# Changing a minibinder one residue at a time

The target is a cytidyltransferase-like domain-containing protein from the Parcubacteria group.

Target sequence: MTPVNLHPKTSNVERLKTVLVFGVFDLLHPGHIFFLEQARRYGDHLVVVVCRDDRAENSKGRRPVLSLEERLELIRALKSVDEAVPGDAPGEWSIITRYQPNIICLGFDQSTDRPEIQQQISALPQTPKIIKLPRRNGKELSSSILRRRLLD

Starting minibinder sequence: MTKEERKESFRENSKEALKELLKHMEKDPREYEPVGKMYIKKIKEFGPENSEEYQKLVARLEKLVEKL

Predicted structure:
């Protein structure tokens, strides 16, 4: 099932599209997997930024059940994921400039509105596309039991 | 978080996640195999107090993973 010419040659030397997503990804469930699969479809290389425990605690009011290392190990095992990396340490805002994504995919309740994120985006040589993945309703979108997004 | 708080949090949060996971795994067990294995590993590691309902969920999960 692997045709010889699955990917026609491209004329652009650096046209690999890096997709960046963010999340805590504590206790993984089908909604997380669906989100990552959707994000992977927007590019050639999916980098998943897994929030550190202190950042997750500050935003959610409690530490994740799984350690950062455990969450990274699990995310790295998913077929849709090319890389999984820890998020920035406290006080650092460099992950977006470090990975220079072409595309940032956001879950339903995520945004890039924070000034620190906007500063990183504006520092990039090329502005990434911001794609908010659609909210899915099981009954209206027909089929996937993965319609819940539990990314936060 | 203390070790006891982590154990209790896992027990409280994993039950509902496991119910939802099992619904999907019964339809497509191979897609969710890594997630199922993670739950089995953590259930063994944290050793949560077992209600009869929780034990039945775990048994269902183990059966699905074993067949893969």
């Amino acid at each position: 099932m692997t045709p010889v010419n699955l990917h026609p040659k491209t004329s652009n030397v650096e046209r690999l599209k890096t997709v960046l997503v963010f999340g805590v990804f504590d206790l993984l469930h089908p909604g997380h997997i669906f989100f990552l699969e959707q994000a992977r479809r927007y590019g050639d290389h999916l980098v998943v930024v897994v929030c550190r425990d202190d950042r997750a605690e500050n935003s959610k009011g409690r530490r994740p059940v799984l350690s950062l290392e455990e969450r990274l190990e699990l995310i790295r095992a998913l077929k849709s994921v090319d890389e999984a990396v820890p998020g920035d340490a406290p006080g650092e805002w460099s992950i977006i400039t470090r990975y220079q994504p072409n595309i940032i995919c956001l879950g339903f309740d995520q945004s890039t509105d924070r000034p620190e994120i906007q500063q990183q985006i504006s520092a990039l040589p090329q502005t990434p596309k911001i794609i908010k993945l659609p909210r899915r309703n099981g009954k209206e979108l027909s089929s996937s039991i993965l319609r819940r997004r539990l990314l936060d | 978080m203390t070790k006891e708080e982590r154990k209790e949090s896992f027990r409280e949060n994993s039950k509902e996640a496991l119910k939802e996971l099992l619904k999907h795994m019964e339809k497509d067990p191979r897609e969710y195999e890594p997630v199922g294995k993670m739950y089995i590993k953590k259930i063994k590691e944290f050793g949560p107090e077992n209600s009869e309902e929780y034990q039945k969920l775990v048994a269902r999960l183990e059966k699905l993973v074993e067949k893969l």

Every structure and outcome here is a computer prediction, not a laboratory measurement.

## 1. Proline in place of Tyr32

Built from the starting design, our first template, the variant with proline in place of Tyr32 is predicted to bind neither more nor less strongly. In the binder's second helix, tyrosine rests against target Pro30 and Ile33, whereas proline meets target Ala77 and Leu78. One nonpolar contact patch apparently substitutes for another. The template stays.

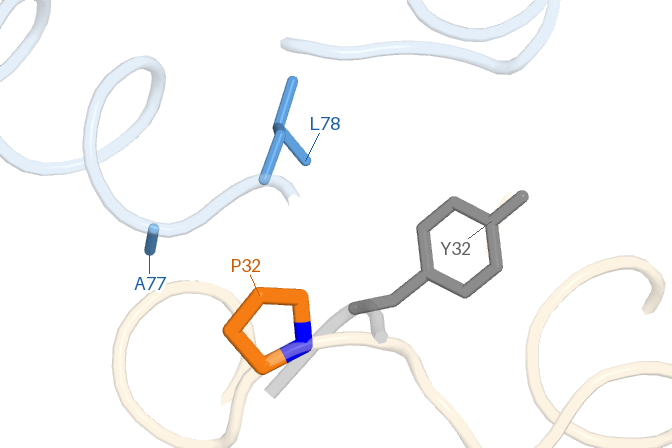
Proline in place of Tyr32 near target Ala77 and Leu78, with the old binder overlaid on the new pose, the old side chain gray, the new one orange and target residues blue. Each close-up shows one of several predicted models, with close polar atoms joined by dashes; the description keeps to bonds found in a majority of the models.

## 2. Isoleucine in place of Ala17

The verdict on isoleucine in place of Ala17 is greatly improved predicted binding. Alanine, in the binder's first helix, has no consistent partner, but isoleucine reaches target His29 and Arg148. Binder Asn13 also gains a hydrogen bond to Arg148, while binder Glu20 touches target Leu141 and hydrogen-bonds to the target's Ser142 backbone. The larger hydrophobic group probably fills a gap and settles the helix against the target. This variant becomes the template.

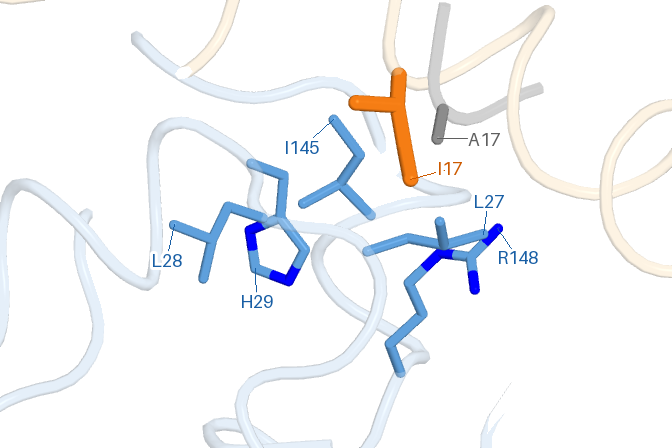
Isoleucine in place of Ala17, with target Leu27, His29 and Arg148.

## 3. Phenylalanine in place of Met38

Introduced into the template, phenylalanine in place of Met38 produces no net change in predicted binding. The ring keeps this second-helix position's contacts with target Leu66 and Leu74 and adds target Glu70. Elsewhere, binder Arg6 gains a salt bridge to Glu70, while binder Glu20 loses target Ser142. Either hydrophobic side chain seems adequate to cover the leucines, and methionine stays.

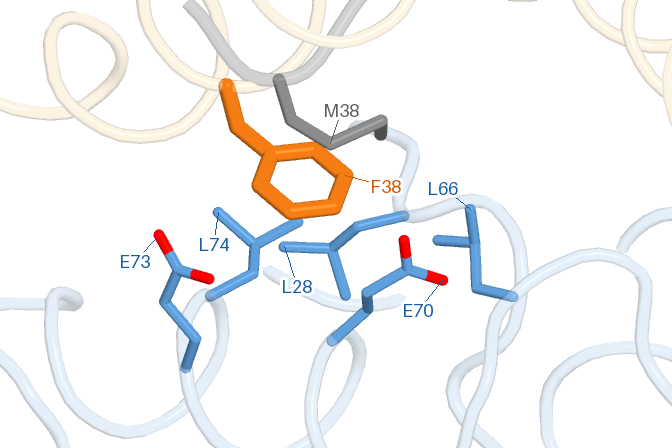
Phenylalanine in place of Met38, with target Leu66, Glu70 and Leu74.

## 4. Leucine in place of Ile17

With leucine in place of Ile17, predicted affinity worsens sharply. Leucine keeps target His29 but touches target Leu27 instead of Arg148, and binder Asn13 and Glu20 lose their hydrogen bonds to target Arg148 and Ser142. Leucine is the same size as isoleucine but branches farther from the backbone, so shape seems to matter as well as hydrophobicity. Isoleucine stays.

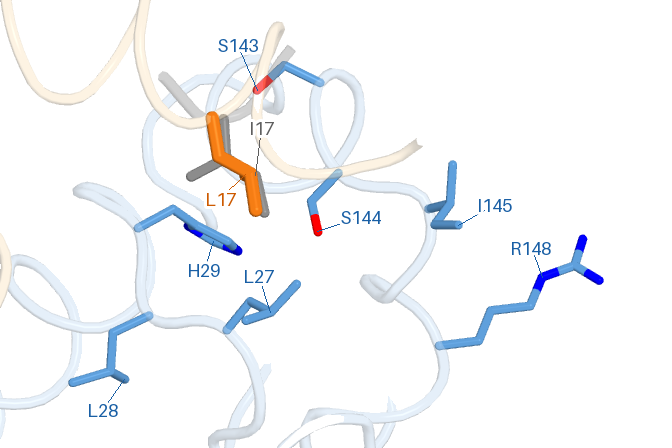
Leucine in place of Ile17, with target Leu27, His29 and Arg148.

## 5. Leucine in place of Glu20

What leucine in place of Glu20 does is greatly reduce predicted binding. From the binder's first helix, glutamate lies against target Pro30, Leu141, Ser142 and Ile145 and hydrogen-bonds to the Ser142 backbone. Leucine retains only Pro30. Even among nonpolar neighbors, glutamate's reach and polar tip appear more useful than added hydrophobicity, and the template keeps it.

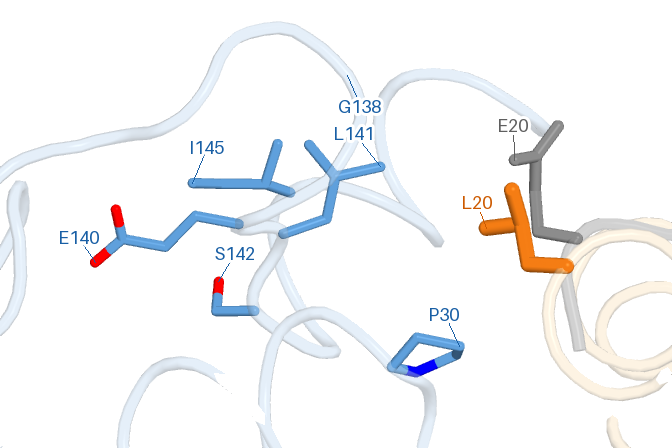
Leucine in place of Glu20, with target Pro30, Leu141, Ser142 and Ile145.

## 6. Tryptophan in place of His24

The variant with tryptophan in place of His24, in the first helix, is predicted to be a weaker binder than the template. Both rings touch target Pro30, so the extra bulk wins no new partner. Binder Asn13 and Ile17 meanwhile lose target Arg148, and binder Met38 loses target Leu66. The double ring may disturb the fit without offering anything in return. Histidine stays.

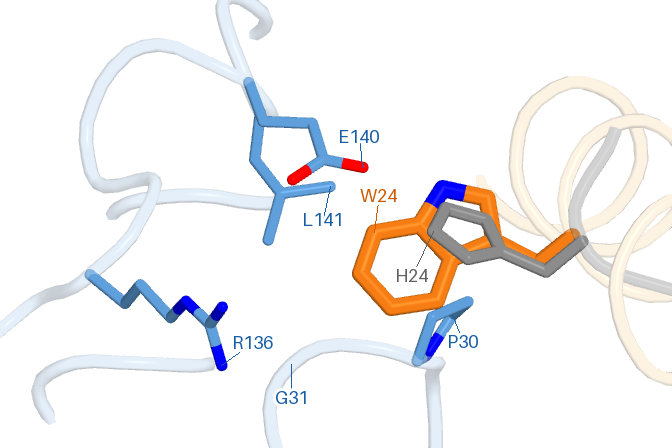
Tryptophan in place of His24, with target Pro30, Arg136 and Leu141.

## 7. Tryptophan in place of Tyr39

The verdict on tryptophan in place of Tyr39 is much reduced predicted binding. This second-helix tyrosine hydrogen-bonds to the backbone of target Leu28. Tryptophan does too and adds contact with target Leu27, so the local contacts do not explain the loss. Binder Asn13 and Ile17 lose target Arg148, hinting that accommodating the larger ring shifts the binder. Tyrosine stays.

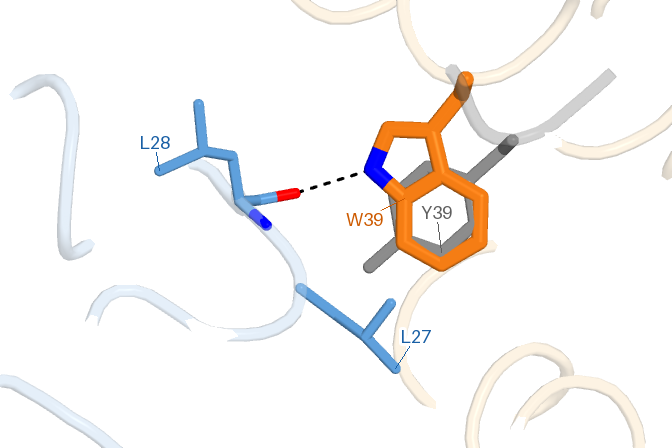
Tryptophan in place of Tyr39, with target Leu27 and Leu28.

## 8. Serine in place of Glu16

Introduced into the template's first helix, serine in place of Glu16 produces a loss in predicted binding. Glutamate hydrogen-bonds to target Ser144, while serine only grazes target Leu141. Binder Glu20 also loses its bond to the target's Ser142 backbone. Serine can form hydrogen bonds but is probably too short to make this one, and the change is dropped.

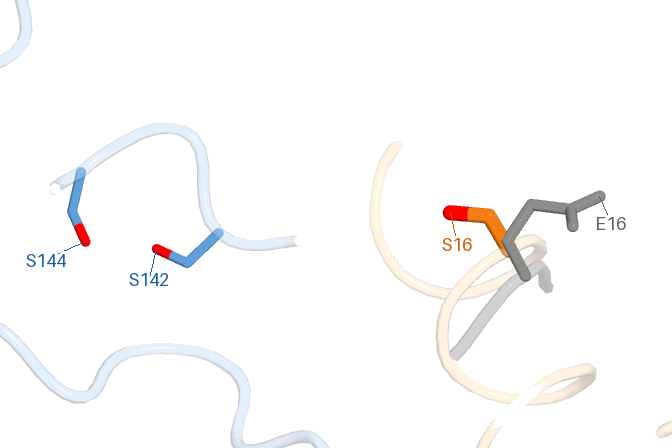
Serine in place of Glu16, with target Ser142 and Ser144.

## 9. Leucine in place of Tyr32

With leucine in place of Tyr32, predicted affinity worsens. Tyrosine spans target Pro30 and Ile33, but leucine holds only Ile33, a contact that neighboring binder Glu31 loses. A flat ring likely covers this patch better, and unlike proline in the earlier template, leucine finds no replacement partners. Tyrosine stays.

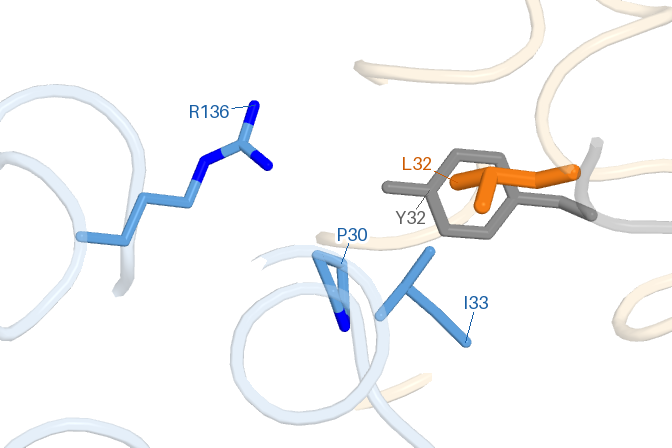
Leucine in place of Tyr32, with target Pro30 and Ile33.

## 10. Histidine in place of Phe46

What histidine in place of Phe46 does is sharply reduce modelled binding. Phenylalanine, in the second helix, only brushes target Val65, and histidine is just as lightly in touch with target Glu70. Binder Arg6, however, loses its hydrogen bond to the Val65 backbone. Such slight direct contact suggests a supporting role, with the nonpolar ring perhaps holding the binder's helices in position. Phenylalanine stays.

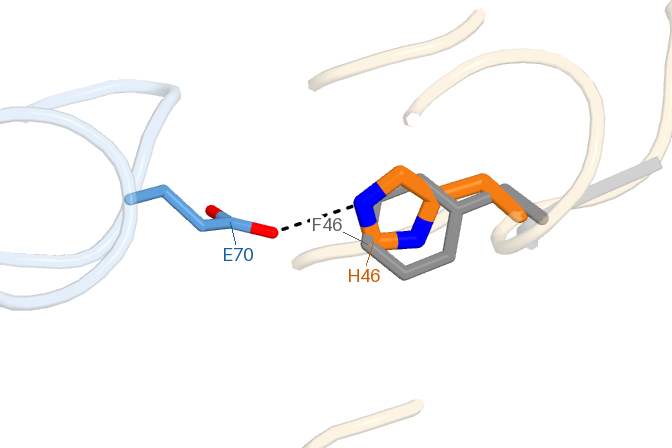
Histidine in place of Phe46 near target Glu70, with the old binder overlaid on the new pose.

## 11. Tryptophan in place of Tyr32

The variant with tryptophan in place of Tyr32 is expected to bind more weakly than the template. It still covers target Pro30 and Ile33, although binder Glu31 loses Ile33 and binder Ile17 trades target Arg148 for Leu27. These contacts give no clear cause, but an aromatic ring alone is evidently not enough to match tyrosine, which stays.

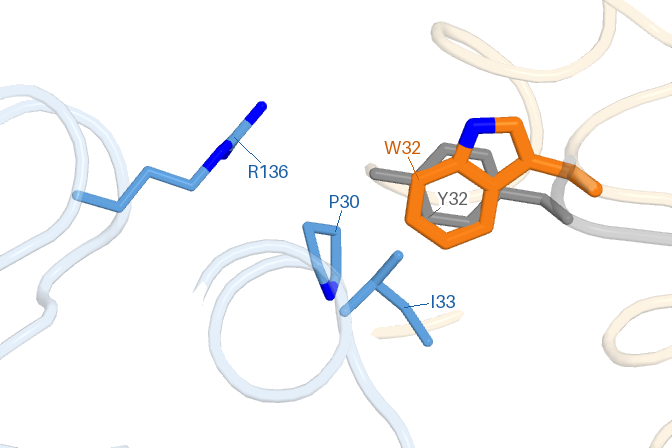
Tryptophan in place of Tyr32, with target Pro30 and Ile33.

## 12. Glutamate in place of Phe46

The verdict on glutamate in place of Phe46 is far weaker predicted binding. The variant cannot be placed reliably on the target, so there are no new contacts to compare with the ring's light touch on target Val65. Together with histidine, it suggests that this position tolerates polar side chains poorly. The template is unchanged.

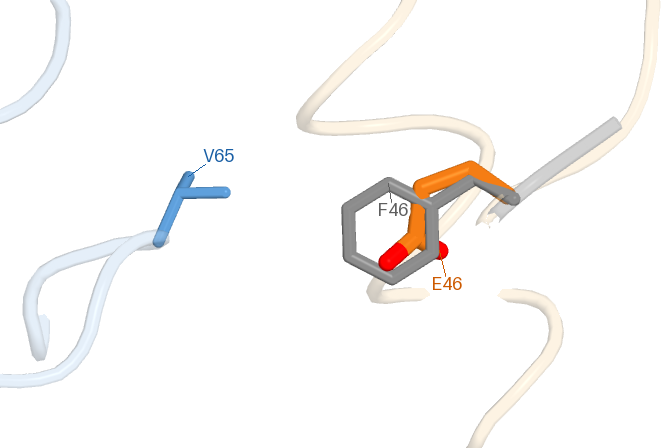
Glutamate in place of Phe46, with target Val65.

## 13. Glutamate in place of Tyr32

Introduced into the template, glutamate in place of Tyr32 lowers predicted binding. It gives up target Pro30 and scarcely reaches target Ile33, while binder Glu31 loses both Ile33 and a salt bridge to target Lys79. A carboxylate is probably a poor cover for this nonpolar patch. Tyrosine stays.

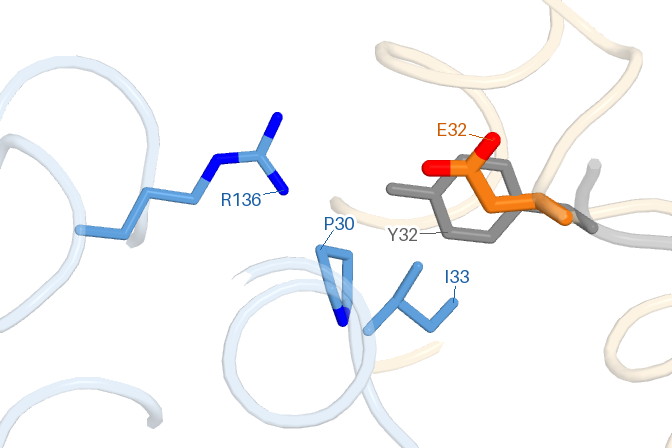
Glutamate in place of Tyr32, with target Pro30 and Ile33.

## 14. Tyrosine in place of His24

With tyrosine in place of His24, predicted affinity is maintained. Tyrosine keeps target Pro30, adds target Ile33 and hydrogen-bonds to target Arg136. Along the same helix, binder Asn13 and Glu20 lose their hydrogen bonds to target Arg148 and Ser142. Unlike tryptophan, this larger ring finds new partners, which may offset the losses. With no net gain, histidine stays.

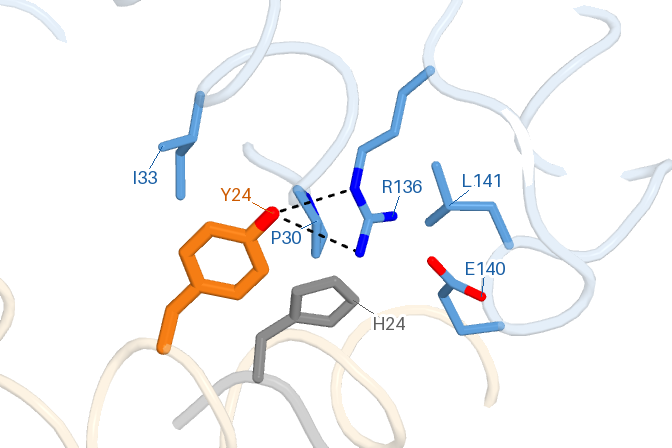
Tyrosine in place of His24, with target Pro30, Ile33 and Arg136.

## 15. Glutamate in place of Asn13

What glutamate in place of Asn13 does is boost predicted binding. This first-helix position gives up its hydrogen bonds to target Arg148 for a salt bridge to target Arg62 and contact with target Leu27. Binder Ser9 also gains a hydrogen bond to Arg62. The charge pairing seems to outweigh any repulsion from nearby target Asp26. Binder Ile17 loses Arg148 and binder Glu20 its bond to target Ser142, so those losses alone are unlikely to explain the weaker variants above. This variant becomes the template.

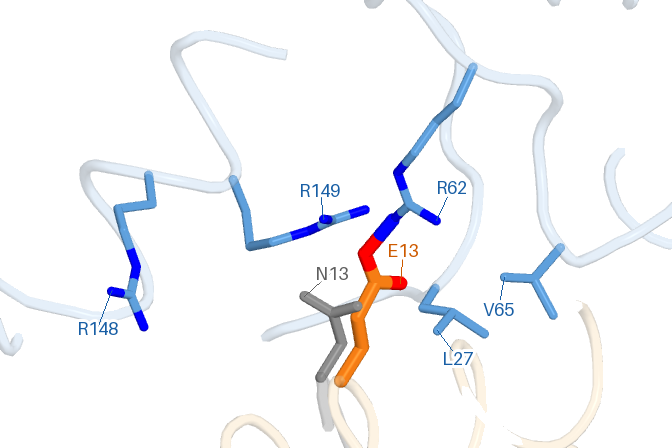
Glutamate in place of Asn13, with target Leu27, Arg62 and Arg148.

## 16. Leucine in place of Phe10

Built from the new template, the variant with leucine in place of Phe10 is predicted to be a much weaker binder. Phenylalanine, in the first helix, sits against target Leu27 and Val65, whereas the leucine variant has no trustworthy modelled position on the target. The smaller side chain may be unable to span this hydrophobic patch. Phenylalanine stays.

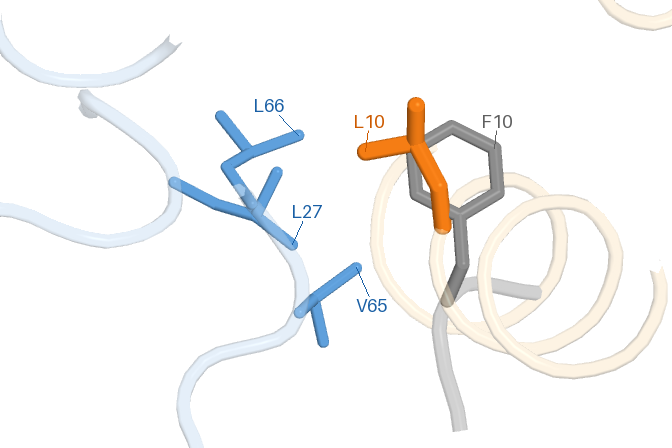
Leucine in place of Phe10, with target Leu27, Val65 and Leu66.

## 17. Arginine in place of Glu31

The verdict on arginine in place of Glu31 is improved predicted binding. In the binder's second helix, glutamate holds a negative charge near the equally negative target Glu37. Arginine forms a salt bridge with that same residue, so the gain likely comes from turning repulsion into attraction. This variant becomes the template.

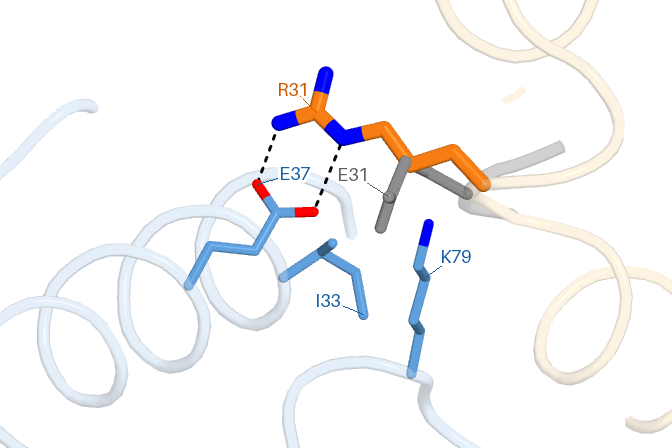
Arginine in place of Glu31, with target Ile33, Glu37 and Lys79.

## 18. Phenylalanine in place of Met38

Introduced into the template that now carries Glu13 and Arg31, phenylalanine in place of Met38 produces no net change in predicted binding. It again adds target Glu70 to Leu66 and Leu74. Binder Arg6, Glu13 and Lys41 gain salt bridges to target Glu70, Arg149 and Glu73, respectively, but binder Ser9, Val35 and Tyr39 lose contacts with target Arg62, Leu28 and Leu27. The gains and losses appear to cancel, and methionine stays.

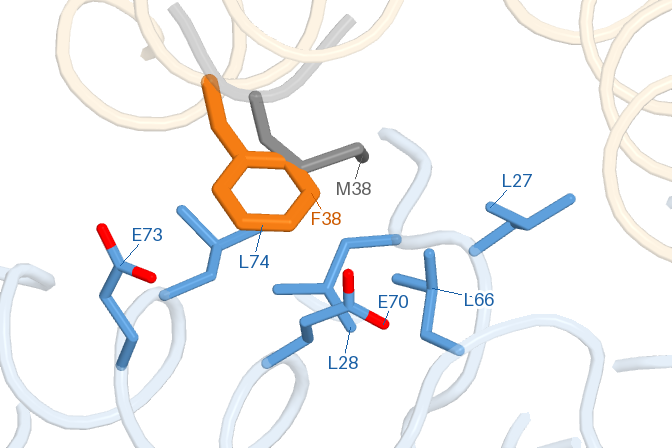
Phenylalanine in place of Met38, with target Leu66, Glu70, Glu73 and Leu74.

## The resulting design

Variant 17 is the best overall, carrying isoleucine in place of Ala17, glutamate in place of Asn13 and arginine in place of Glu31. It is predicted to bind far better than the starting design, and its interface is modelled with confidence.

Final sequence: MTKEERKESFREESKEILKELLKHMEKDPRRYEPVGKMYIKKIKEFGPENSEEYQKLVARLEKLVEKL

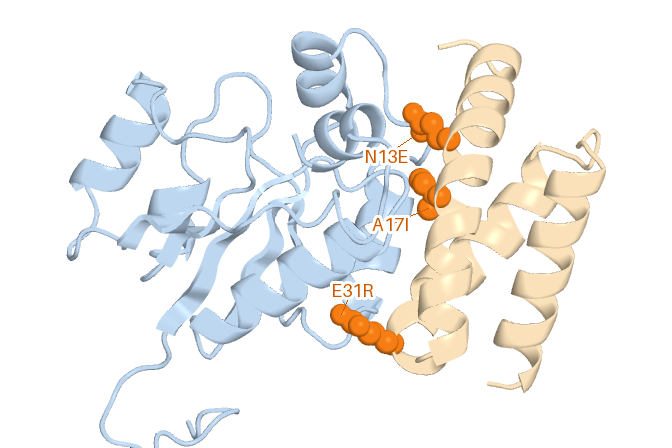
The whole final complex, with the target pale blue, the binder pale orange and the side chains that differ from the start shown as orange spheres.

## What this target wants from a binder

The predictions favor closely fitted nonpolar side chains around the target's Leu27 to Pro30 loop. On the binder's first helix, that means the Phe10 ring against target Leu27 and Val65, and Ile17 against target Leu27 and His29. On the second, binder Tyr32 covers target Pro30 and Ile33, and binder Tyr39 hydrogen-bonds to the target's Leu28 backbone. Binder Phe46 matters despite its modest contact. There is more freedom at binder position 38, where methionine or phenylalanine covers target Leu66 and Leu74, and at position 24, which accepts histidine or tyrosine.

Around these contacts, the predictions favor complementary charges: binder Glu13 opposite target Arg62, and binder Arg31 opposite target Glu37. They also favor keeping binder Glu16 and Glu20, which face the target's Leu141 to Ser144 stretch.

They disfavor leucine at binder positions 10, 17, 20 and 32, tryptophan at 24, 32 and 39, serine at 16, glutamate at 32, and polar replacements at 46. For this target, matching shape and charge counts for more in the predictions than adding bulk or contacts.